The target is a heavy-metal-associated domain-containing protein from Eubacteriales.

Target sequence: MKAVLKVSGMNDSTDIREIQNVISEIEGIIASEVALKKKEVTIIYNNMYVELESIIGRIEDLGYTVI

Starting nanobody, numbered sequentially along the chain: QVKLEESGGGSVQAGGSLRLSCAASGHIYSSDTMGWFRQVPGKEREGVARIRIGDGSTWYADSVRDRFTISQDNAKNTVYLQMNSLKLEDTAIYYCTLLRIIRGLVPTAERVWGQGTQVTVSS

Predicted complex (target, then binder):
Amino acid sequence: MKAVLKVSGMNDSTDIREIQNVISEIEGIIASEVALKKKEVTIIYNNMYVELESIIGRIEDLGYTVI
Amino acid sequence: QVKLEESGGGSVQAGGSLRLSCAASGHIYSSDTMGWFRQVPGKEREGVARIRIGDGSTWYADSVRDRFTISQDNAKNTVYLQMNSLKLEDTAIYYCTLLRIIRGLVPTAERVWGQGTQVTVSS
């Protein structure tokens, strides 16, 4: 399953690292990519293990906002 | 299109309580998440609490855990934020929000915001 999220609050490589780290801890995540200039987070995941709503929640728990 | 209307904001002394309400118009799906963000002028909005409509699961920011409670009344399409033991740092504009997953070949999310309601905590 592939999803693309618009995310505000990402400014530099520290933000990339934080988001990718939290996503990688989630069971069912296959890959993730952060494009700072586009304000996008792309996620490849197994939707049998995790729902997109949960992934969004983990990102927002860090202080970022999905828009 | 869903519209959100907040109410219940105001001024209160530190240690006091307020209850915010957010009424949604339009259709609400079980997969939707509703919740509250707050914003101090000059800063970015920060998440406060959220509830997933279909299963009632909740989340709270660490700064409000055990003081704030989010709840829902699905018959009224309304979520509530009970704010107890208020502190000076809770002063902010509080925004109701709804997050909806848009299904398609590549799922995305869309977010709806209310107009905001001021909460002011004084000593």
């Amino acid at each position: 399953m592939k999803a693309v999220l618009k995310v505000s609050g990402m400014n530099d490589s520290t933000d990339i690292r934080e988001i990718q780290n939290v996503i990688s801890e989630i069971e069912g995540i296959i890959a993730s990519e952060v494009a700072l200039k586009k304000k996008e987070v792309t996620i490849i995941y197994n939707n049998m293990y995790v729902e997109l709503e949960s992934i969004i929640g983990r990102i927002e728990d860090l202080g970022y906002t999905v828009i | 299109q869903v519209k959100l209307e907040e109410s219940g904001g105001g001024s209160v002394q530190a240690g006091g309580s307020l209850r915010l309400s957010c009424a949604a118009s339009g259709h609400i799906y079980s997969s939707d998440t509703m919740g509250w963000f707050r914003q101090v002028p000059g800063k970015e909005r920060e998440g406060v609490a959220r509830i997933r409509i279909g299963d009632g699961s909740t989340w709270y920011a660490d700064s409000v855990r055990d003081r704030f409670t989010i709840s829902q009344d699905n018959a009224k399409n309304t979520v509530y934020l009970q704010m107890n033991s208020l502190k000076l740092e809770d002063t902010a504009i509080y925004y109701c929000t709804l997050l909806r997953i848009i299904r398609g070949l590549v799922p995305t999310a869309e977010r709806v915001w209310g107009q905001g309601t001021q909460v002011t905590v004084s000593s």

Every structure, and every gain, loss or tie in binding, is a computed estimate rather than a measurement.

The R52Y/L99W/R111L form is predicted to perform worse against the target than the starting nanobody, the initial reference. No reliable pose emerges. In the reference, binder R52 pairs with target E51 and binder L99 rests on target I56. Binder R111 forms a salt bridge with target E60, hydrogen-bonds to the V66 backbone and lies against I67. Removing two positive charges from this acidic surface is a plausible cost.

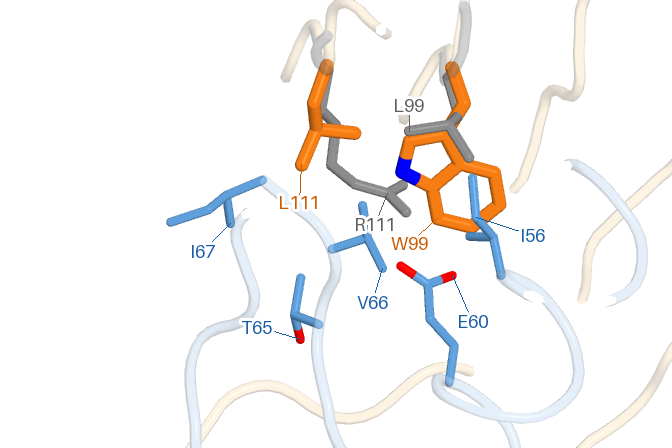
L99W/R111L overlaid on the reference pose near target I56, E60 and V66, with old side chains gray, new ones orange and target residues blue. Each close-up shows one of several predicted models, with close polar atoms joined by dashes; a bond that most other predictions lack is treated as absent in the text.

Once L99P/I101R/A109V is made, the modelled interaction is undermined, and the binder's placement becomes uncertain. In the reference, CDR3 residues L99 and I101 cover target I56, L52 and E53, while binder A109 only grazes the surface. Proline constrains the backbone and arginine brings charge to a partly nonpolar patch, so either could disturb this fit.

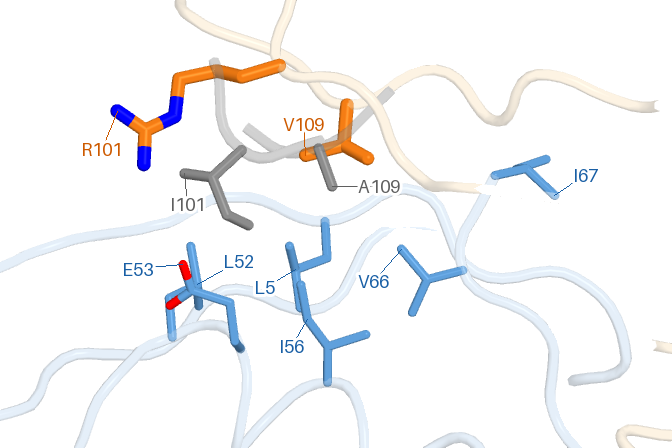
A109V/I101R overlaid on the reference pose near target L52, E53 and V66.

The binder bearing L105S/V106I is expected to stick about as well as the reference, which is retained. Binder position 105 makes no lasting contact as leucine or serine, and I106 lies against target A3 and V4 just as valine does. Both substitutions appear tolerated.

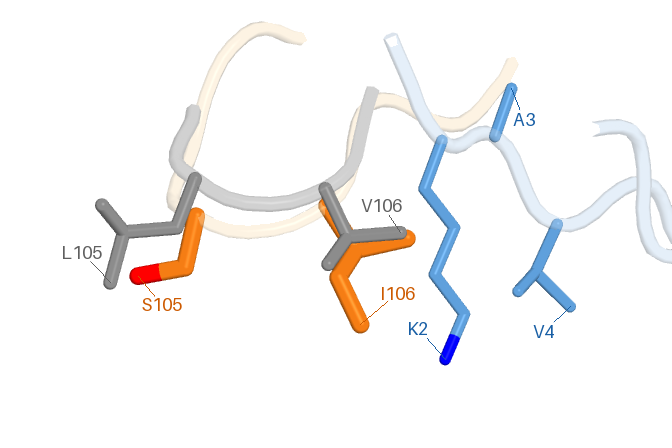
V106I/L105S beside target K2, A3 and V4.

The model suggests that S31Y/I101F/R111K leaves affinity lower than before, with no dependable pose. Binder S31 only brushes target E53, so it has little to lose. Phenylalanine may fit poorly where binder I101 meets target L52, and lysine keeps the charge of binder R111 but lacks its broad hydrogen-bonding group.

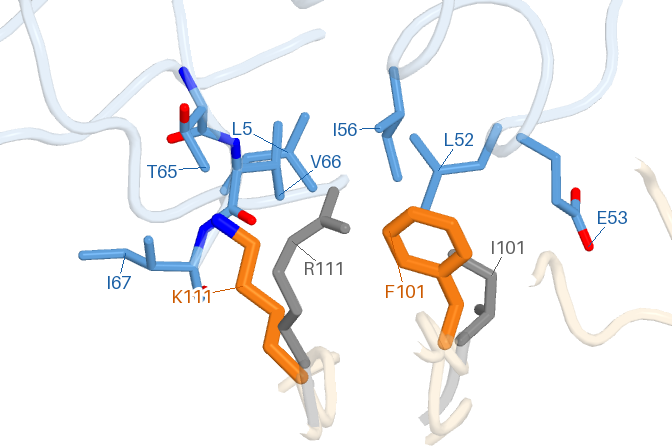
R111K/I101F overlaid on the reference pose near target L52, E53 and V66.

The S31K/R111G variant should, by prediction, bind less tightly than the reference. Its pose is unresolved. Lysine at binder position 31 could in principle reach target E53, but glycine at 111 has no side chain to engage target E60, V66 or I67.

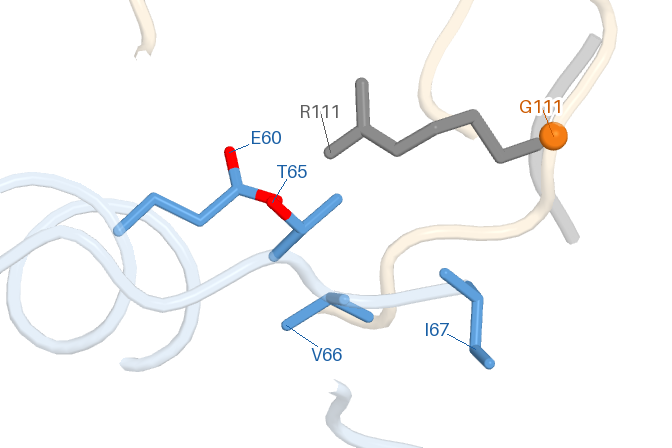
R111G overlaid on the reference pose near target E60, V66 and I67.

The W59R/A109V form is computed to perform far better and becomes the reference. In CDR2, W59 packs against and hydrogen-bonds to target D61, whereas arginine forms a salt bridge with it. In CDR3, valine turns the glancing contact of A109 into packing against target V66. Binder P107 gains target L52 but loses its backbone hydrogen bond to V4, and binder V106 loses its packing on target A3 and V4. Charge pairing and a snugger nonpolar fit may both contribute.

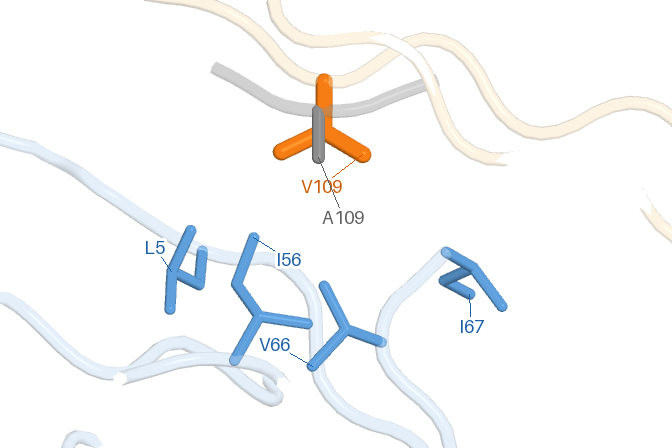
A109V among target L5, I56, V66 and I67.

With R59N/R111A, the predicted interaction is greatly weakened, and no trustworthy pose is found. These substitutions remove the binder charges paired with target D61 and E60, neighbors on a helix. Losing both salt bridges probably accounts for the decline.

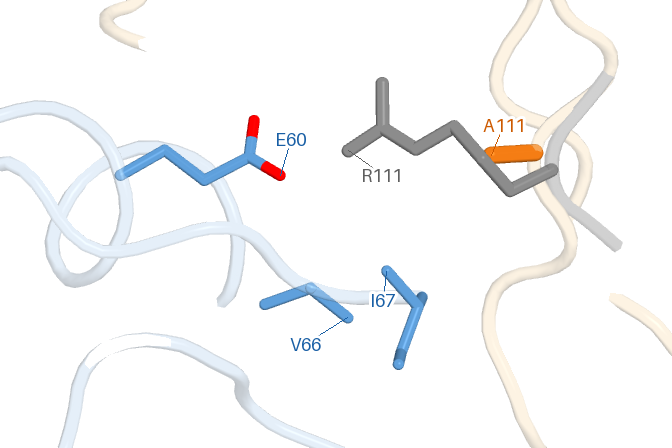
R111A overlaid on the reference pose near target E60, V66 and I67.

The binder bearing S31R/R50Q/P107F is predicted to stick far better and is carried forward as the reference. In CDR1, R31 packs against target E53 and forms a salt bridge with it. Binder F107 keeps proline's contacts with target M1 and L52, adds A3, and makes backbone hydrogen bonds with K2 and V4 of the target's first strand. Unlike proline, it has a backbone NH to donate, which may help.

The gain comes even though binder Q50 gives up arginine's contacts with target G57 and D61, and binder V109 slips off target V66. Binder R52 also replaces R103 in pairing with target E53.

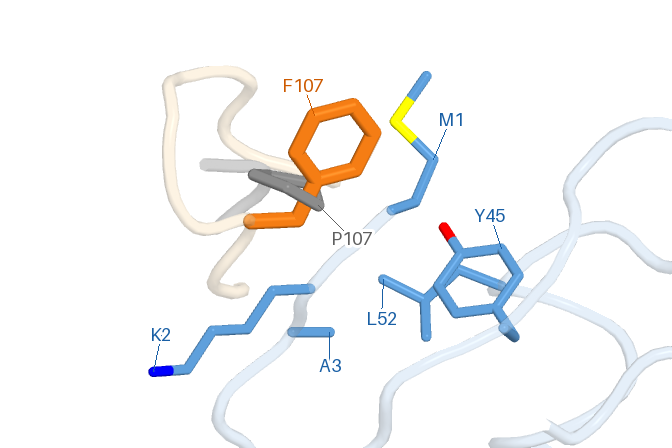
P107F beside target M1, K2, A3 and L52.

The model puts affinity much lower after F107I/V109I. Binder I107 still touches target M1 and L52 but loses A3 and both backbone hydrogen bonds, while binder I109 reaches target L5. Isoleucine also has a backbone NH, so that alone is insufficient. Its branching near the backbone, or the extra bulk at 109, may disturb the strand pairing.

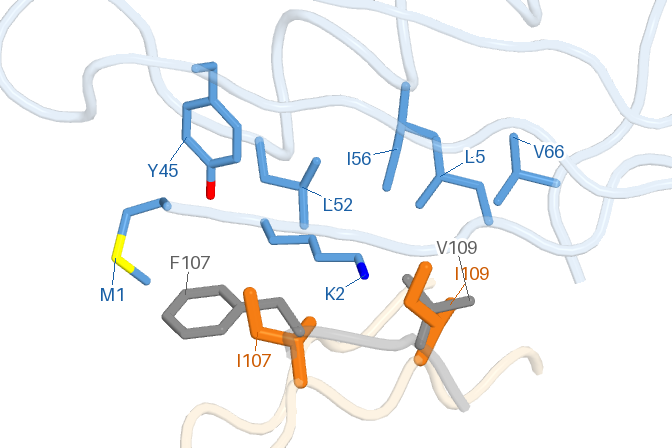
F107I/V109I near target M1, K2, L5 and L52.

The R31K/V106W/R111W variant is expected to bind much less tightly than the reference and has no credible pose. Lysine preserves the charge facing target E53, but bulky tryptophans replace both the valine lying along target K2, A3 and V4 and the arginine paired with target E60. Crowding and lost charge are both possible causes.

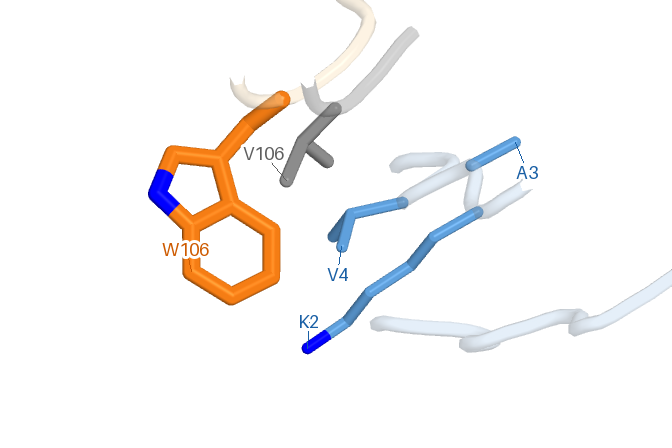
V106W overlaid on the reference pose near target K2, A3 and V4.

The I101V/F107L/V109L form performs far worse in the calculation, again without a settled pose. In the reference, binder I101 and F107 both touch target L52, and binder V109 sits loosely near target L5 and V66. All three replacements remain hydrophobic, which suggests that shape matters here as well as nonpolar character.

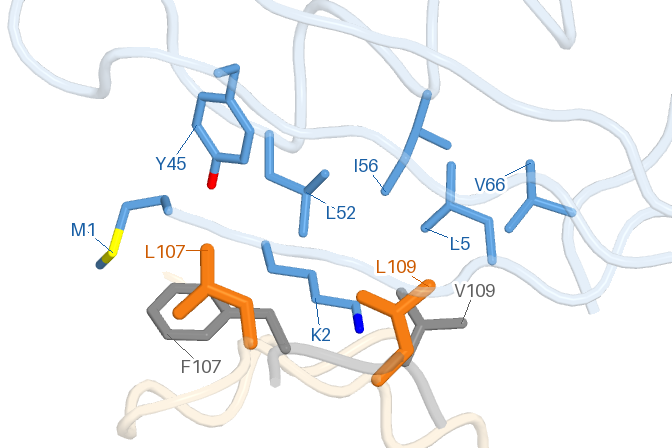
F107L/V109L near target M1, L5, L52 and V66.

Once L99V/R111Y is made, the modelled interaction is severely undermined and the pose is left in doubt. Valine shortens the binder side chain that reaches target I56, and tyrosine cannot form a salt bridge with target E60. Every replacement of binder R111 so far accompanies a decline, although always alongside other substitutions.

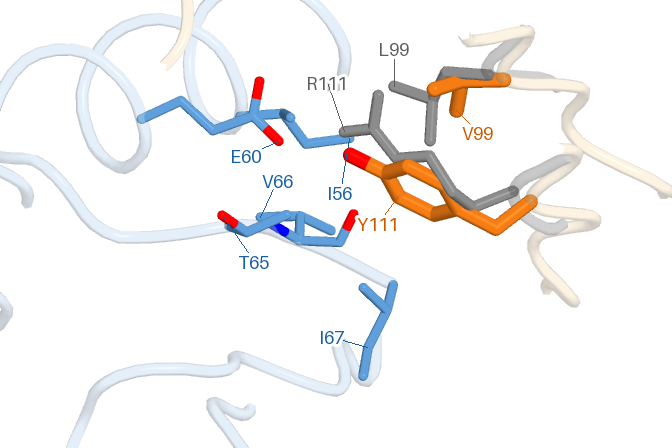
R111Y/L99V overlaid on the reference pose near target I56, E60 and V66.

The binder bearing R52Y/R59H is predicted to stick less well than the reference. Binder Y52 still lies against target E53 but loses the salt bridges to E51 and E53. Binder H59 meets target D61 through packing and a hydrogen bond instead of a salt bridge. Contact persists at both sites, so the missing charge is the likely cost.

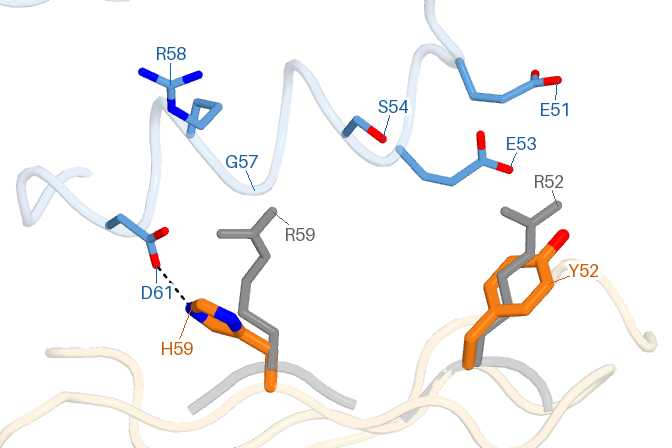
R59H/R52Y near target E51, E53, G57 and D61.

The model suggests that Q50R/F107Q raises affinity, and this variant becomes the reference. Binder Q50 scarcely reaches target E60, whereas the restored arginine packs on G57 and joins binder R59 in pairing with target D61. Binder Q107 preserves phenylalanine's packing and both backbone hydrogen bonds, so these do not require an aromatic ring. Binder V109 also regains target V66. The recovered salt bridge is an attractive explanation, though it is not isolated.

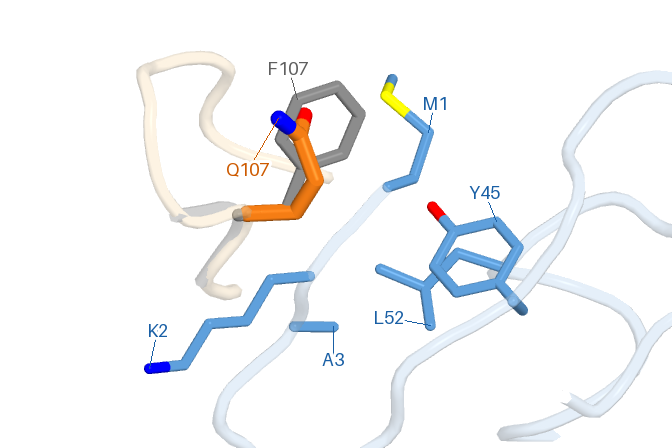
F107Q beside target M1, K2, A3 and L52.

The R31H/V109F variant is computed to bind far less tightly than the reference. Histidine at binder position 31 loses the salt bridge to target E53. Binder F109 extends its packing from target V66 to L5 and I67, but binder V106 loses target A3 and V4, and Q107 loses A3. The ring may gain its contacts by displacing the neighboring loop.

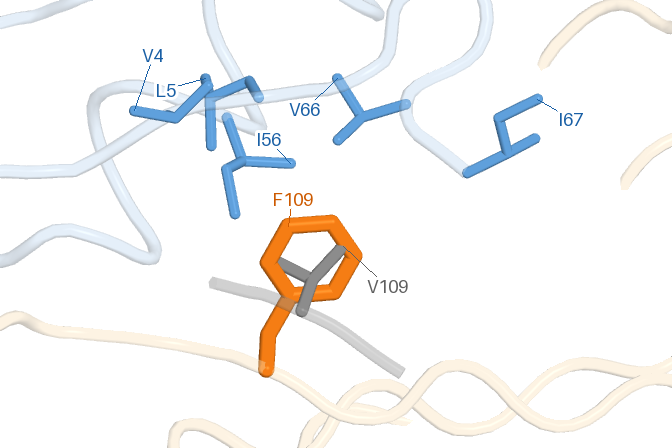
V109F among target V4, L5, V66 and I67.

The R59W/V109A form is predicted to perform worse than the reference. Binder position 59 reverts from a salt bridge to a hydrogen bond with target D61, and alanine at 109 falls short of packing on target V66. This reversal supports the value of the R59/V109 pair without separating its members.

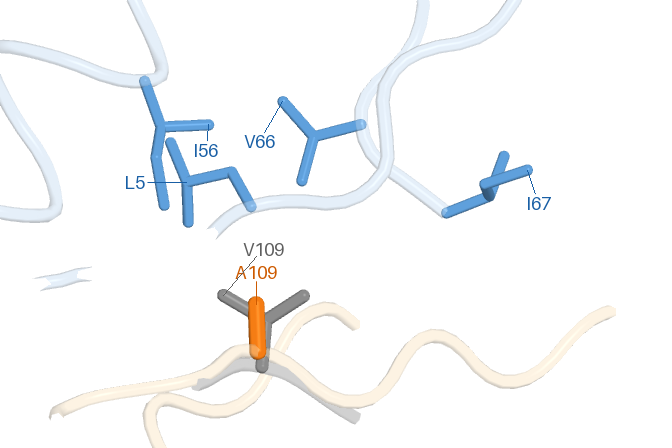
V109A among target L5, I56, V66 and I67.

With R31Y/R50Q/V106P, the computed interaction is weakened. Binder Y31 and Q50 give up the salt bridges to target E53 and D61. Binder P106 keeps valine's packing along target K2, A3 and V4, which points to the lost charges, although binder V109 also loses target V66. A new hydrogen bond from binder Q107 to target Y45 apparently does not compensate.

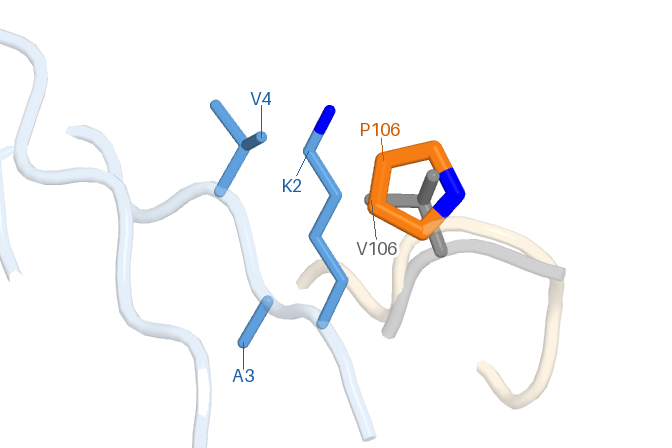
V106P beside target K2, A3 and V4.

The binder bearing R31A/R59W is expected to stick less well than the reference. Binder A31 hardly reaches target E53, and binder W59 again offers target D61 only packing and a hydrogen bond. With V109 retained, the decline strengthens the case for at least one of these two arginines.

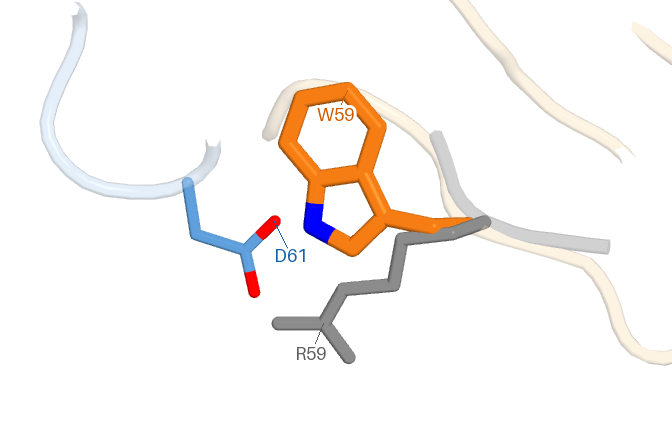
R59W beside target D61.

The best design overall is the last reference, which differs from the start by S31R/W59R/P107Q/A109V. It has a confidently modelled interface and is predicted to bind far better than the starting nanobody.

Final sequence: QVKLEESGGGSVQAGGSLRLSCAASGHIYSRDTMGWFRQVPGKEREGVARIRIGDGSTRYADSVRDRFTISQDNAKNTVYLQMNSLKLEDTAIYYCTLLRIIRGLVQTVERVWGQGTQVTVSS

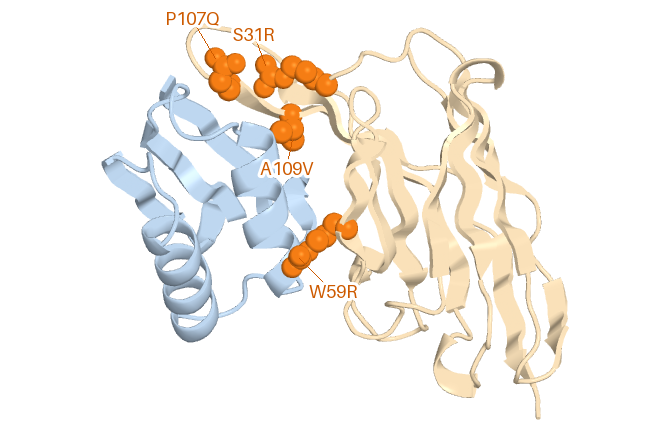
The final complex, with the target pale blue, the binder pale orange and side chains that differ from the start as orange spheres.

The predictions favor a binder that meets the acidic residues in and beside the target's helix with arginines: R31 at target E53, R52 at E51 and E53, R50 and R59 at D61, and R111 at E60. Beside this charged patch, they favor aliphatic side chains of matched size, with binder L99 on target I56, I101 on L52 and V109 on V66. Framework residues F37 and W113, never varied, pack against target T65.

Along the target's first strand, the favored binder has a residue at 107 that sustains backbone hydrogen bonds to target K2 and V4, as glutamine and phenylalanine can. Position 106 accepts valine or isoleucine, and 105 appears permissive. The predictions argue against replacing these arginines, placing isoleucine or leucine at 107, or going beyond valine in size at 109. Because the substitutions come in groups, these preferences are inferred from combinations rather than established one residue at a time.